Biochemist: The target is the biotin carboxyl carrier protein subunit of acetyl-CoA carboxylase from Oenococcus oeni.

Its sequence, possibly just one domain, is: MKEERSIRILAPVAGRITDIQVKQKEKVNAGDVIGTLSVNNVKNEILSETTGIISSINVNVGDRVIATDTLFEIASDE

The starting minibinder, 89 residues long, is: MPSPADRLRRIARERLGRNIPGLRFRTPGGRDLSAAEVEAAIADAPGSPDDILDALDRRYPRVFFFIRDEDGNAHVMNVDELRRLRRRR

In silico complex, binder last:
Amino acid sequence: MKEERSIRILAPVAGRITDIQVKQKEKVNAGDVIGTLSVNNVKNEILSETTGIISSINVNVGDRVIATDTLFEIASDE
Amino acid sequence: MPSPADRLRRIARERLGRNIPGLRFRTPGGRDLSAAEVEAAIADAPGSPDDILDALDRRYPRVFFFIRDEDGNAHVMNVDELRRLRRRR
Repeated sequence: MKEERSIRILAPVAGRITDIQVKQKEKVNAGDVIGTLSVNNVKNEILSETTGIISSINVNVGDRVIATDTLFEIASDE
Repeated sequence: MPSPADRLRRIARERLGRNIPGLRFRTPGGRDLSAAEVEAAIADAPGSPDDILDALDRRYPRVFFFIRDEDGNAHVMNVDELRRLRRRR
């Protein structure tokens, strides 16, 4: 039996967080949109890589982030 | 002899600066692309990274790279986002 681990969802590019579409402890499926990031006024969706439970939300709407900043952590079922 | 899909893994590895043992491709509708579909999409692309990425994006618009790196971190990005990462010297 493998232990579940926290998977960190990293920012794909630099930008500003414009929406967060999940709450802590919420169930998500791989590919679900969990937030949005603005890059030069273009909104980019942030997707969960895995199915699991949101274990941490590391940002707030309005935050600026750079590539590879941790945005979310997910306790993965996979 | 590397397959076309191995070339996509190498491109992503070079852009991220780390090994990426987990790489999948998913359409916006939630469908995972098979290895054969990816290989077919880029089979005739010229050898440059940008040409390979263009070929994939032309066949599967808005395809997402679902990347699990060697540290267990996840990166989900499309072709444009991958291009924006600073190239290694």

What is the site like?

Structural biologist: Target strands offer hydrophobic I7, L10 and L47 alongside basic R5 and R8, while loops supply P12, A30, G31 and acidic E49. All structures and binding effects here are computed, not measured. Residues belong to the binder unless we assign them to the target.

Biochemist: R68 forms a salt bridge with target E49 and touches target I7; A74 pairs its backbone with target R8 and L10. How would an R68F, A74S mutant fare?

Structural biologist: Likely worse than the start, which remains the working design. No reliable pose emerges. Losing the salt bridge may matter, but either replacement could be responsible.

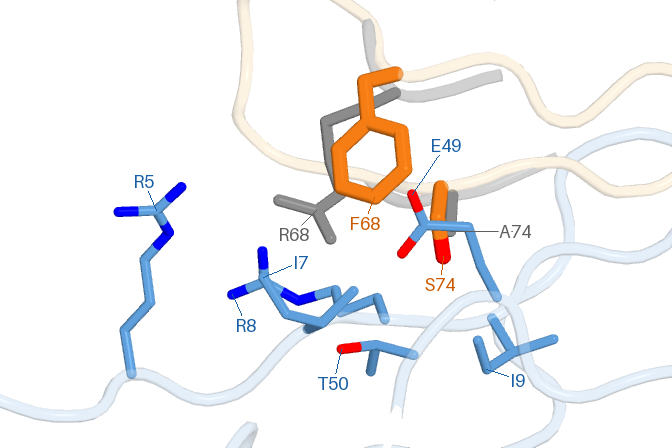
A74S and R68F overlaid on the earlier pose near target I7, R8 and E49, with old side chains gray, new ones orange and target residues blue. In every panel, a dashed line is a polar contact in that particular model; the discussion ignores those that don't recur across predictions.

Biochemist: R24 hydrogen-bonds to the backbone of target E49, and V76 rests against target L47 and E49. What happens to affinity with R24Q and V76A?

Structural biologist: Predicted affinity falls, and the placement is uncertain. Both side chains shorten, perhaps leaving their partners out of reach.

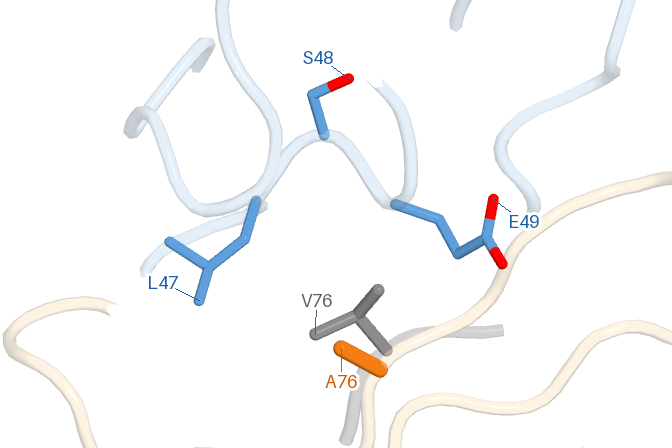
V76A overlaid on the earlier pose near target L47, S48 and E49.

Biochemist: Take R24Y alone, replacing that same hydrogen-bond donor: better, worse or a tie?

Structural biologist: Worse, by prediction, with no dependable pose. Tyrosine probably cannot reproduce arginine's flexible reach to the target backbone.

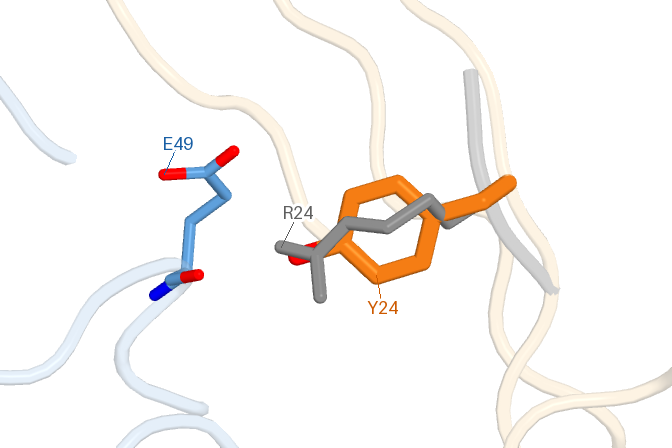
R24Y overlaid on the earlier pose near target E49.

Biochemist: F64, on strand 2, lies against target L47. Does the binder attach better after F64Q?

Structural biologist: Yes, it is predicted to, and this becomes the working design. Q64 only grazes target L47 and F66 leaves it, while R68 gains a hydrogen bond to the backbone of target E78. Removing the ring may let the sheet settle differently.

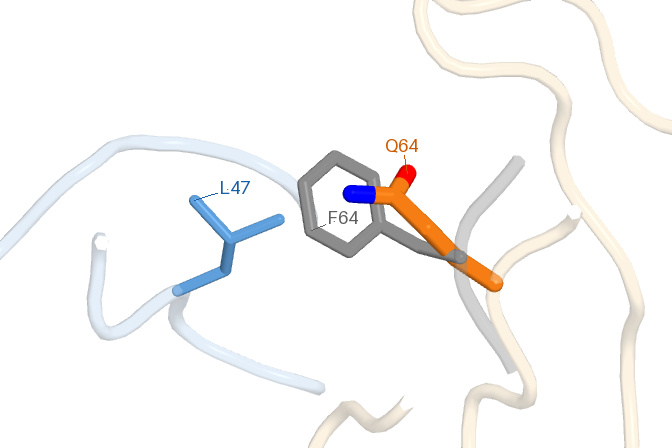
F64Q beside target L47.

Biochemist: F66 covers target G31 and E49, while R84 on helix 4 brushes target V13. How would F66Y with R84E fare?

Structural biologist: Likely far worse than the working design, with no trustworthy pose. The added hydroxyl might crowd a close fit, though the charge reversal could contribute.

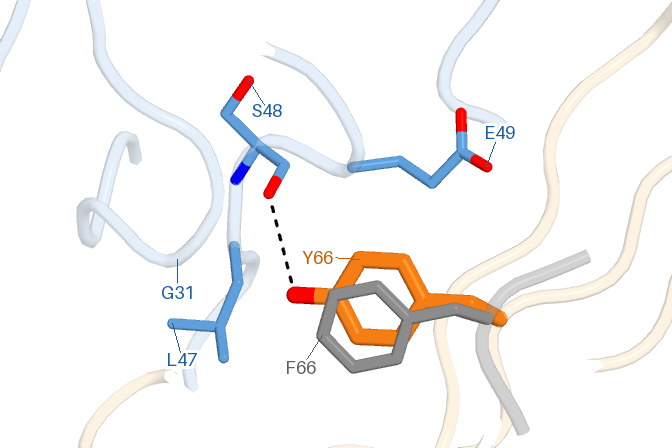
F66Y near target G31, L47 and E49.

Biochemist: R68 now hydrogen-bonds to target T50 and E78 besides making its salt bridge, and the backbone of loop residue D71 bonds to target R8. What do R68Q and D71N do to affinity?

Structural biologist: Predicted affinity falls sharply, leaving the pose unresolved. Neutral glutamine cannot keep the salt bridge, a plausible part of the loss.

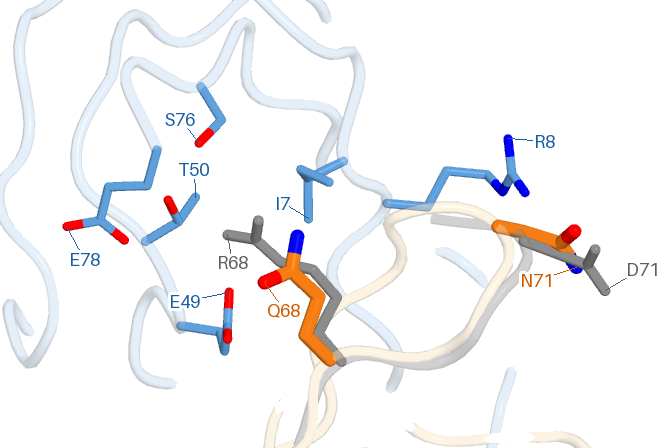
R68Q and D71N overlaid on the earlier pose near target R8, E49, T50 and E78.

Biochemist: On strand 3, A74 pairs with the target backbone and V76 meets target L47; both touch target E49. Is A74S with V76I better, worse or a tie?

Structural biologist: Far worse in the prediction, without a clear placement. Both side chains grow, so there may be too little room beside the paired strands.

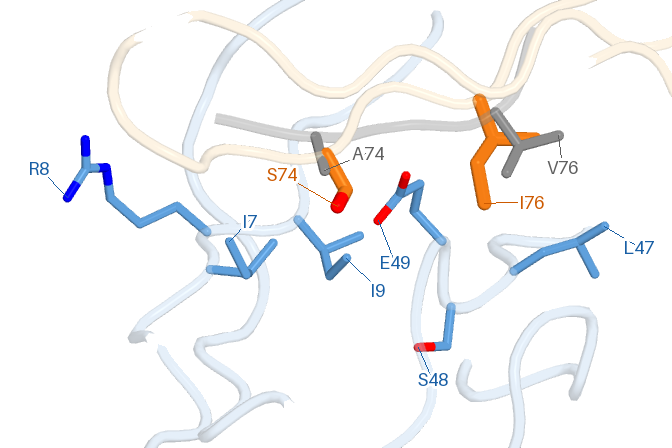
A74S and V76I overlaid on the earlier pose near target R8, L47 and E49.

Biochemist: Loop residue E70 has no stable target contact, and H75 on strand 3 touches target L10. Do E70D and H75I improve attachment?

Structural biologist: Yes, predicted attachment is far better, and both enter the working design. D70 stays uninvolved, while I75 spreads across target L10, A11 and P12. A branched hydrocarbon suits that nonpolar patch, although the pair does not isolate its effect.

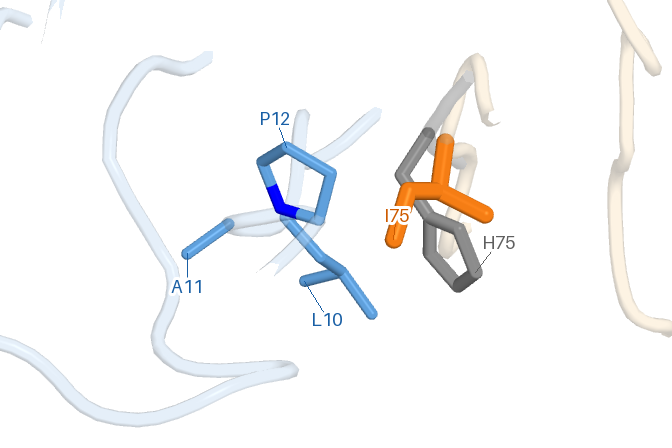
H75I beside target L10, A11 and P12.

Biochemist: Loop residue N78 lacks a lasting target contact; E81 on helix 4 touches target P12 and hydrogen-bonds to target N44. How would N78S with E81Q fare?

Structural biologist: Likely on par, so neither is kept here. S78 stays free and Q81 preserves both contacts, suggesting they need no negative charge.

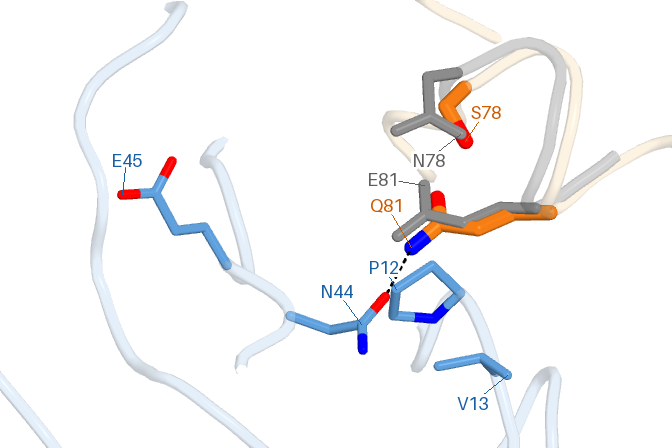
E81Q and N78S with target P12, V13 and N44.

Biochemist: L16 on helix 1 grazes target T68, and I75 covers the nonpolar patch. What happens to affinity with L16V and I75E?

Structural biologist: It is predicted to drop steeply, with no reliable pose. Burying a carboxylate against target L10 and P12 would probably cost hydration without supplying a charged partner.

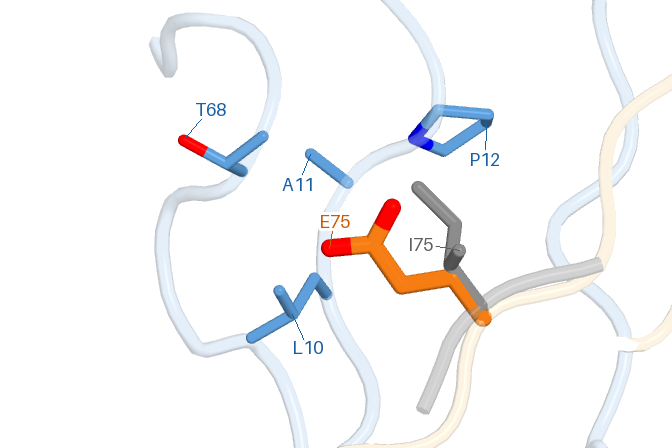
I75E overlaid on the earlier pose near target L10, A11 and P12.

Biochemist: P21 on strand 1 makes no consistent target contact, while E81 meets target P12 and N44. Is P21V with E81Q better, worse or a tie?

Structural biologist: Better, as modelled, and both join the working design. V21 stays off the target and Q81 keeps the same partners, so contacts do not explain the gain. Valine might support the strand better than proline, which lacks a backbone hydrogen-bond donor.

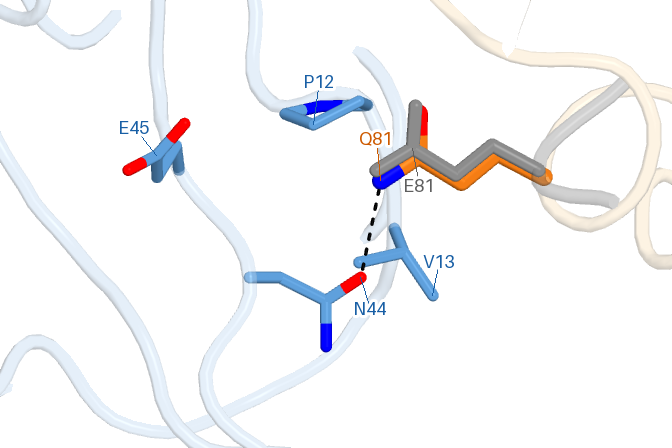
E81Q near target P12, V13 and N44.

Biochemist: N73 on strand 3 hydrogen-bonds to target R8 and touches target L10; L16 skims target T68. Does an L16H, N73E mutant attach better?

Structural biologist: No, it is expected to attach far less well, and its placement is uncertain. Glutamate might attract target R8 yet fit less well than the shorter amide; the histidine could also hurt.

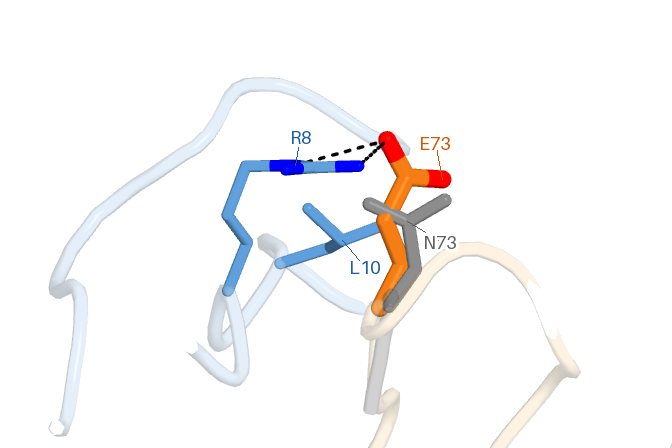
N73E beside target R8 and L10.

Biochemist: L16 lightly touches target T68, as R84 does target V13 and V39. How would L16R with R84E fare?

Structural biologist: Likely on par, so the working design stands. R16 brushes target L10 and T68, E84 has no stable contact, and R68 no longer sits near target R5. These edge positions seem tolerant, which casts suspicion on F66Y in the earlier pairing with R84E.

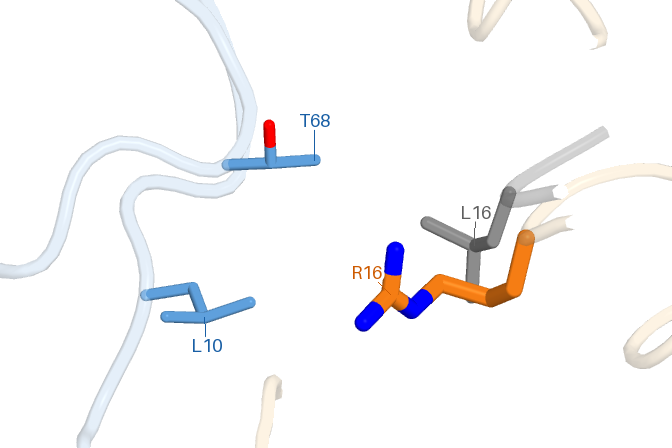
L16R near target L10 and T68.

Biochemist: Q64 grazes target L47, while R68 engages target I7, E49 and T50. What happens to affinity with Q64F and R68W?

Structural biologist: Computed affinity falls greatly, and no dependable pose appears. Undoing a favorable replacement and removing the salt bridge probably both contribute.

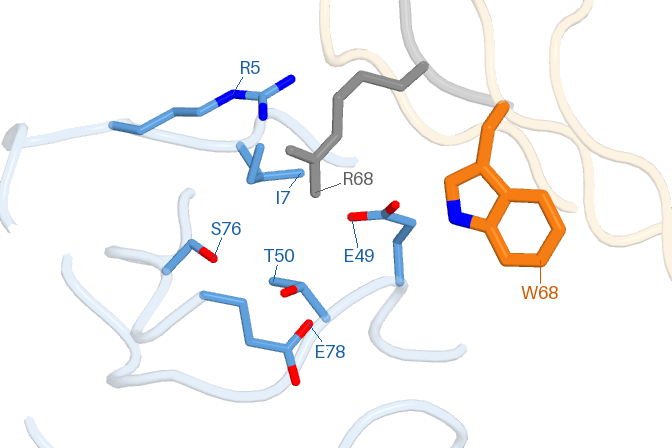
R68W near target I7, E49 and T50.

Biochemist: I67 on strand 2 only just reaches target E49. Is I67A better, worse or a tie?

Structural biologist: Worse, by prediction. A67 still skims target E49, and R18 gains packing against target L10, so contacts offer little explanation. Isoleucine may brace the binder's own fold.

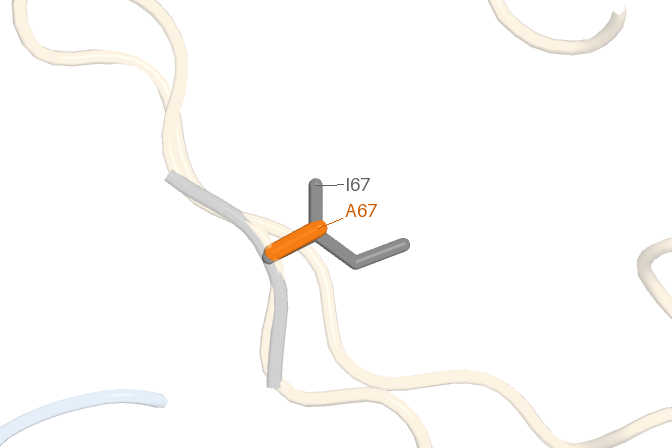
I67A, with no target residue close enough to draw.

Biochemist: Does attachment improve if I67H and R68Y replace that light touch and the neighboring salt bridge to target E49?

Structural biologist: No, predicted attachment is far weaker, with the pose unresolved. The mutant may lose internal support as well as charge pairing.

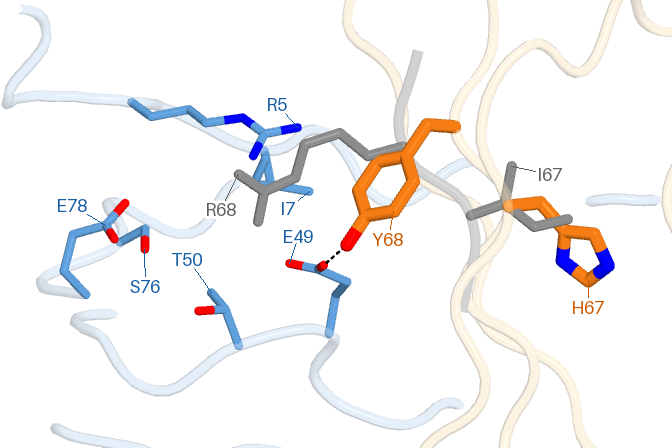
R68Y and I67H near target I7, E49 and T50.

Biochemist: Loop residue R18 brushes target L10 and T68, and R68 holds target I7, E49 and T50. How would R18L with R68A fare?

Structural biologist: Likely worse. L18 only grazes target L10, and A68 retains just a faint contact with target E49. The lost salt bridge and hydrogen bond are plausible causes: every mutant lacking R68 does worse, though each carries another replacement.

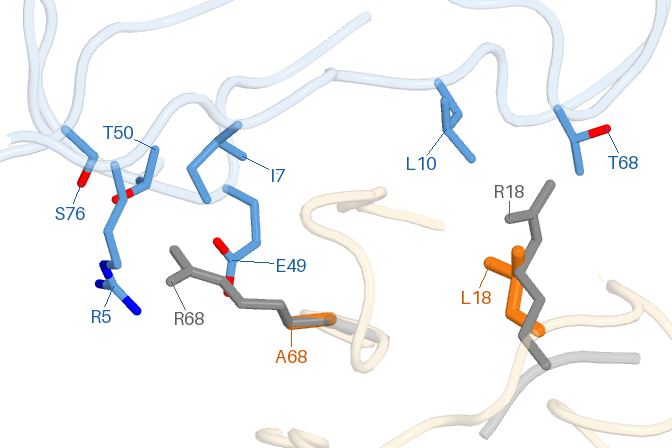
R68A and R18L with target I7, L10, E49 and T68.

Biochemist: R26 on strand 1 hydrogen-bonds to the backbone of target A30, and I67 skims target E49. What do R26M and I67F do to affinity?

Structural biologist: Predicted affinity falls. M26 rests against target A30 without that bond, and F67 has no steady partner. Q64 and F66 gain packing against target L47, but F66 loses target A30, R68 its bond to target T50, and I75 target A11. The sheet may have shifted unfavorably.

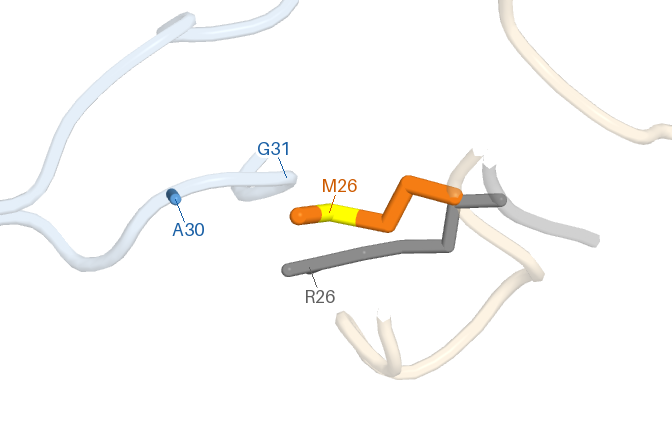
R26M beside target A30 and G31.

Biochemist: And R26Y with I67V, replacing the same backbone bond and light contact: better, worse or a tie?

Structural biologist: Far worse, as predicted. Y26 lies against target G31 and L47, and V67 has no stable contact. F66 again trades target A30 for L47, and the same R68 and I75 contacts disappear. Extra packing seems a poor substitute for the hydrogen bonds, though position 67 may share the blame.

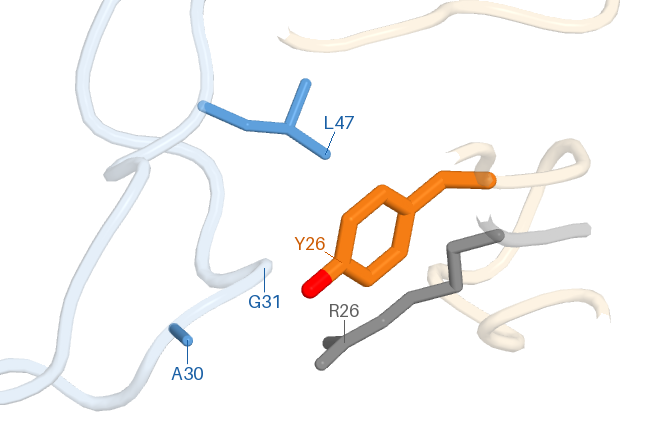
R26Y near target A30, G31 and L47.

Biochemist: Which design comes out best overall?

Structural biologist: The one carrying P21V, F64Q, E70D, H75I and E81Q. It is predicted to bind far better than the start, with a confidently modelled interface.

Its sequence is: MPSPADRLRRIARERLGRNIVGLRFRTPGGRDLSAAEVEAAIADAPGSPDDILDALDRRYPRVQFFIRDDDGNAIVMNVDQLRRLRRRR

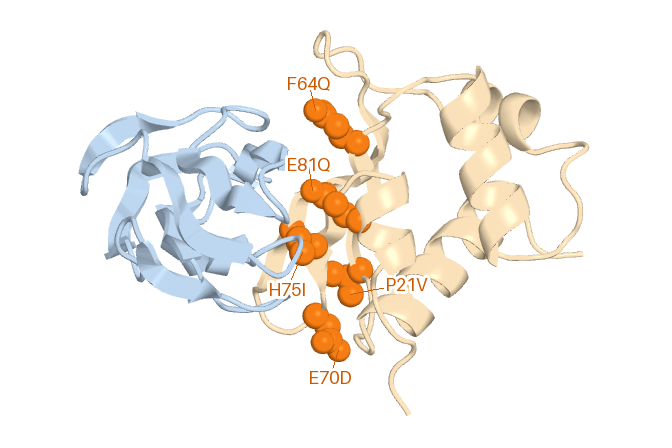
The whole final complex, with the target pale blue, the binder pale orange and side chains differing from the start as orange spheres.

Biochemist: What does this target want from a binder?

Structural biologist: The predictions favor backbone pairing with target R8 and L10 through G72 and A74, with the amide of N73 bonding to target R8. Nonpolar side chains surround that pairing: I75 across target L10, A11 and P12, V76 against target L47, M77 on target P12, and F66 over target A30 and G31.

They also favor arginines as polar anchors: R68 for target E49 and T50, and R24 and R26 for the backbones of target E49 and A30. Glutamine is preferred to phenylalanine at 64, while either glutamine or glutamate at 81 reaches target N44.

With the caution that most mutants combine replacements, the predictions argue against removing those arginines, enlarging 74 and 76 together, putting glutamate at 73 or 75, or adding a hydroxyl at 66. They also favor keeping I67, even though it scarcely meets the target.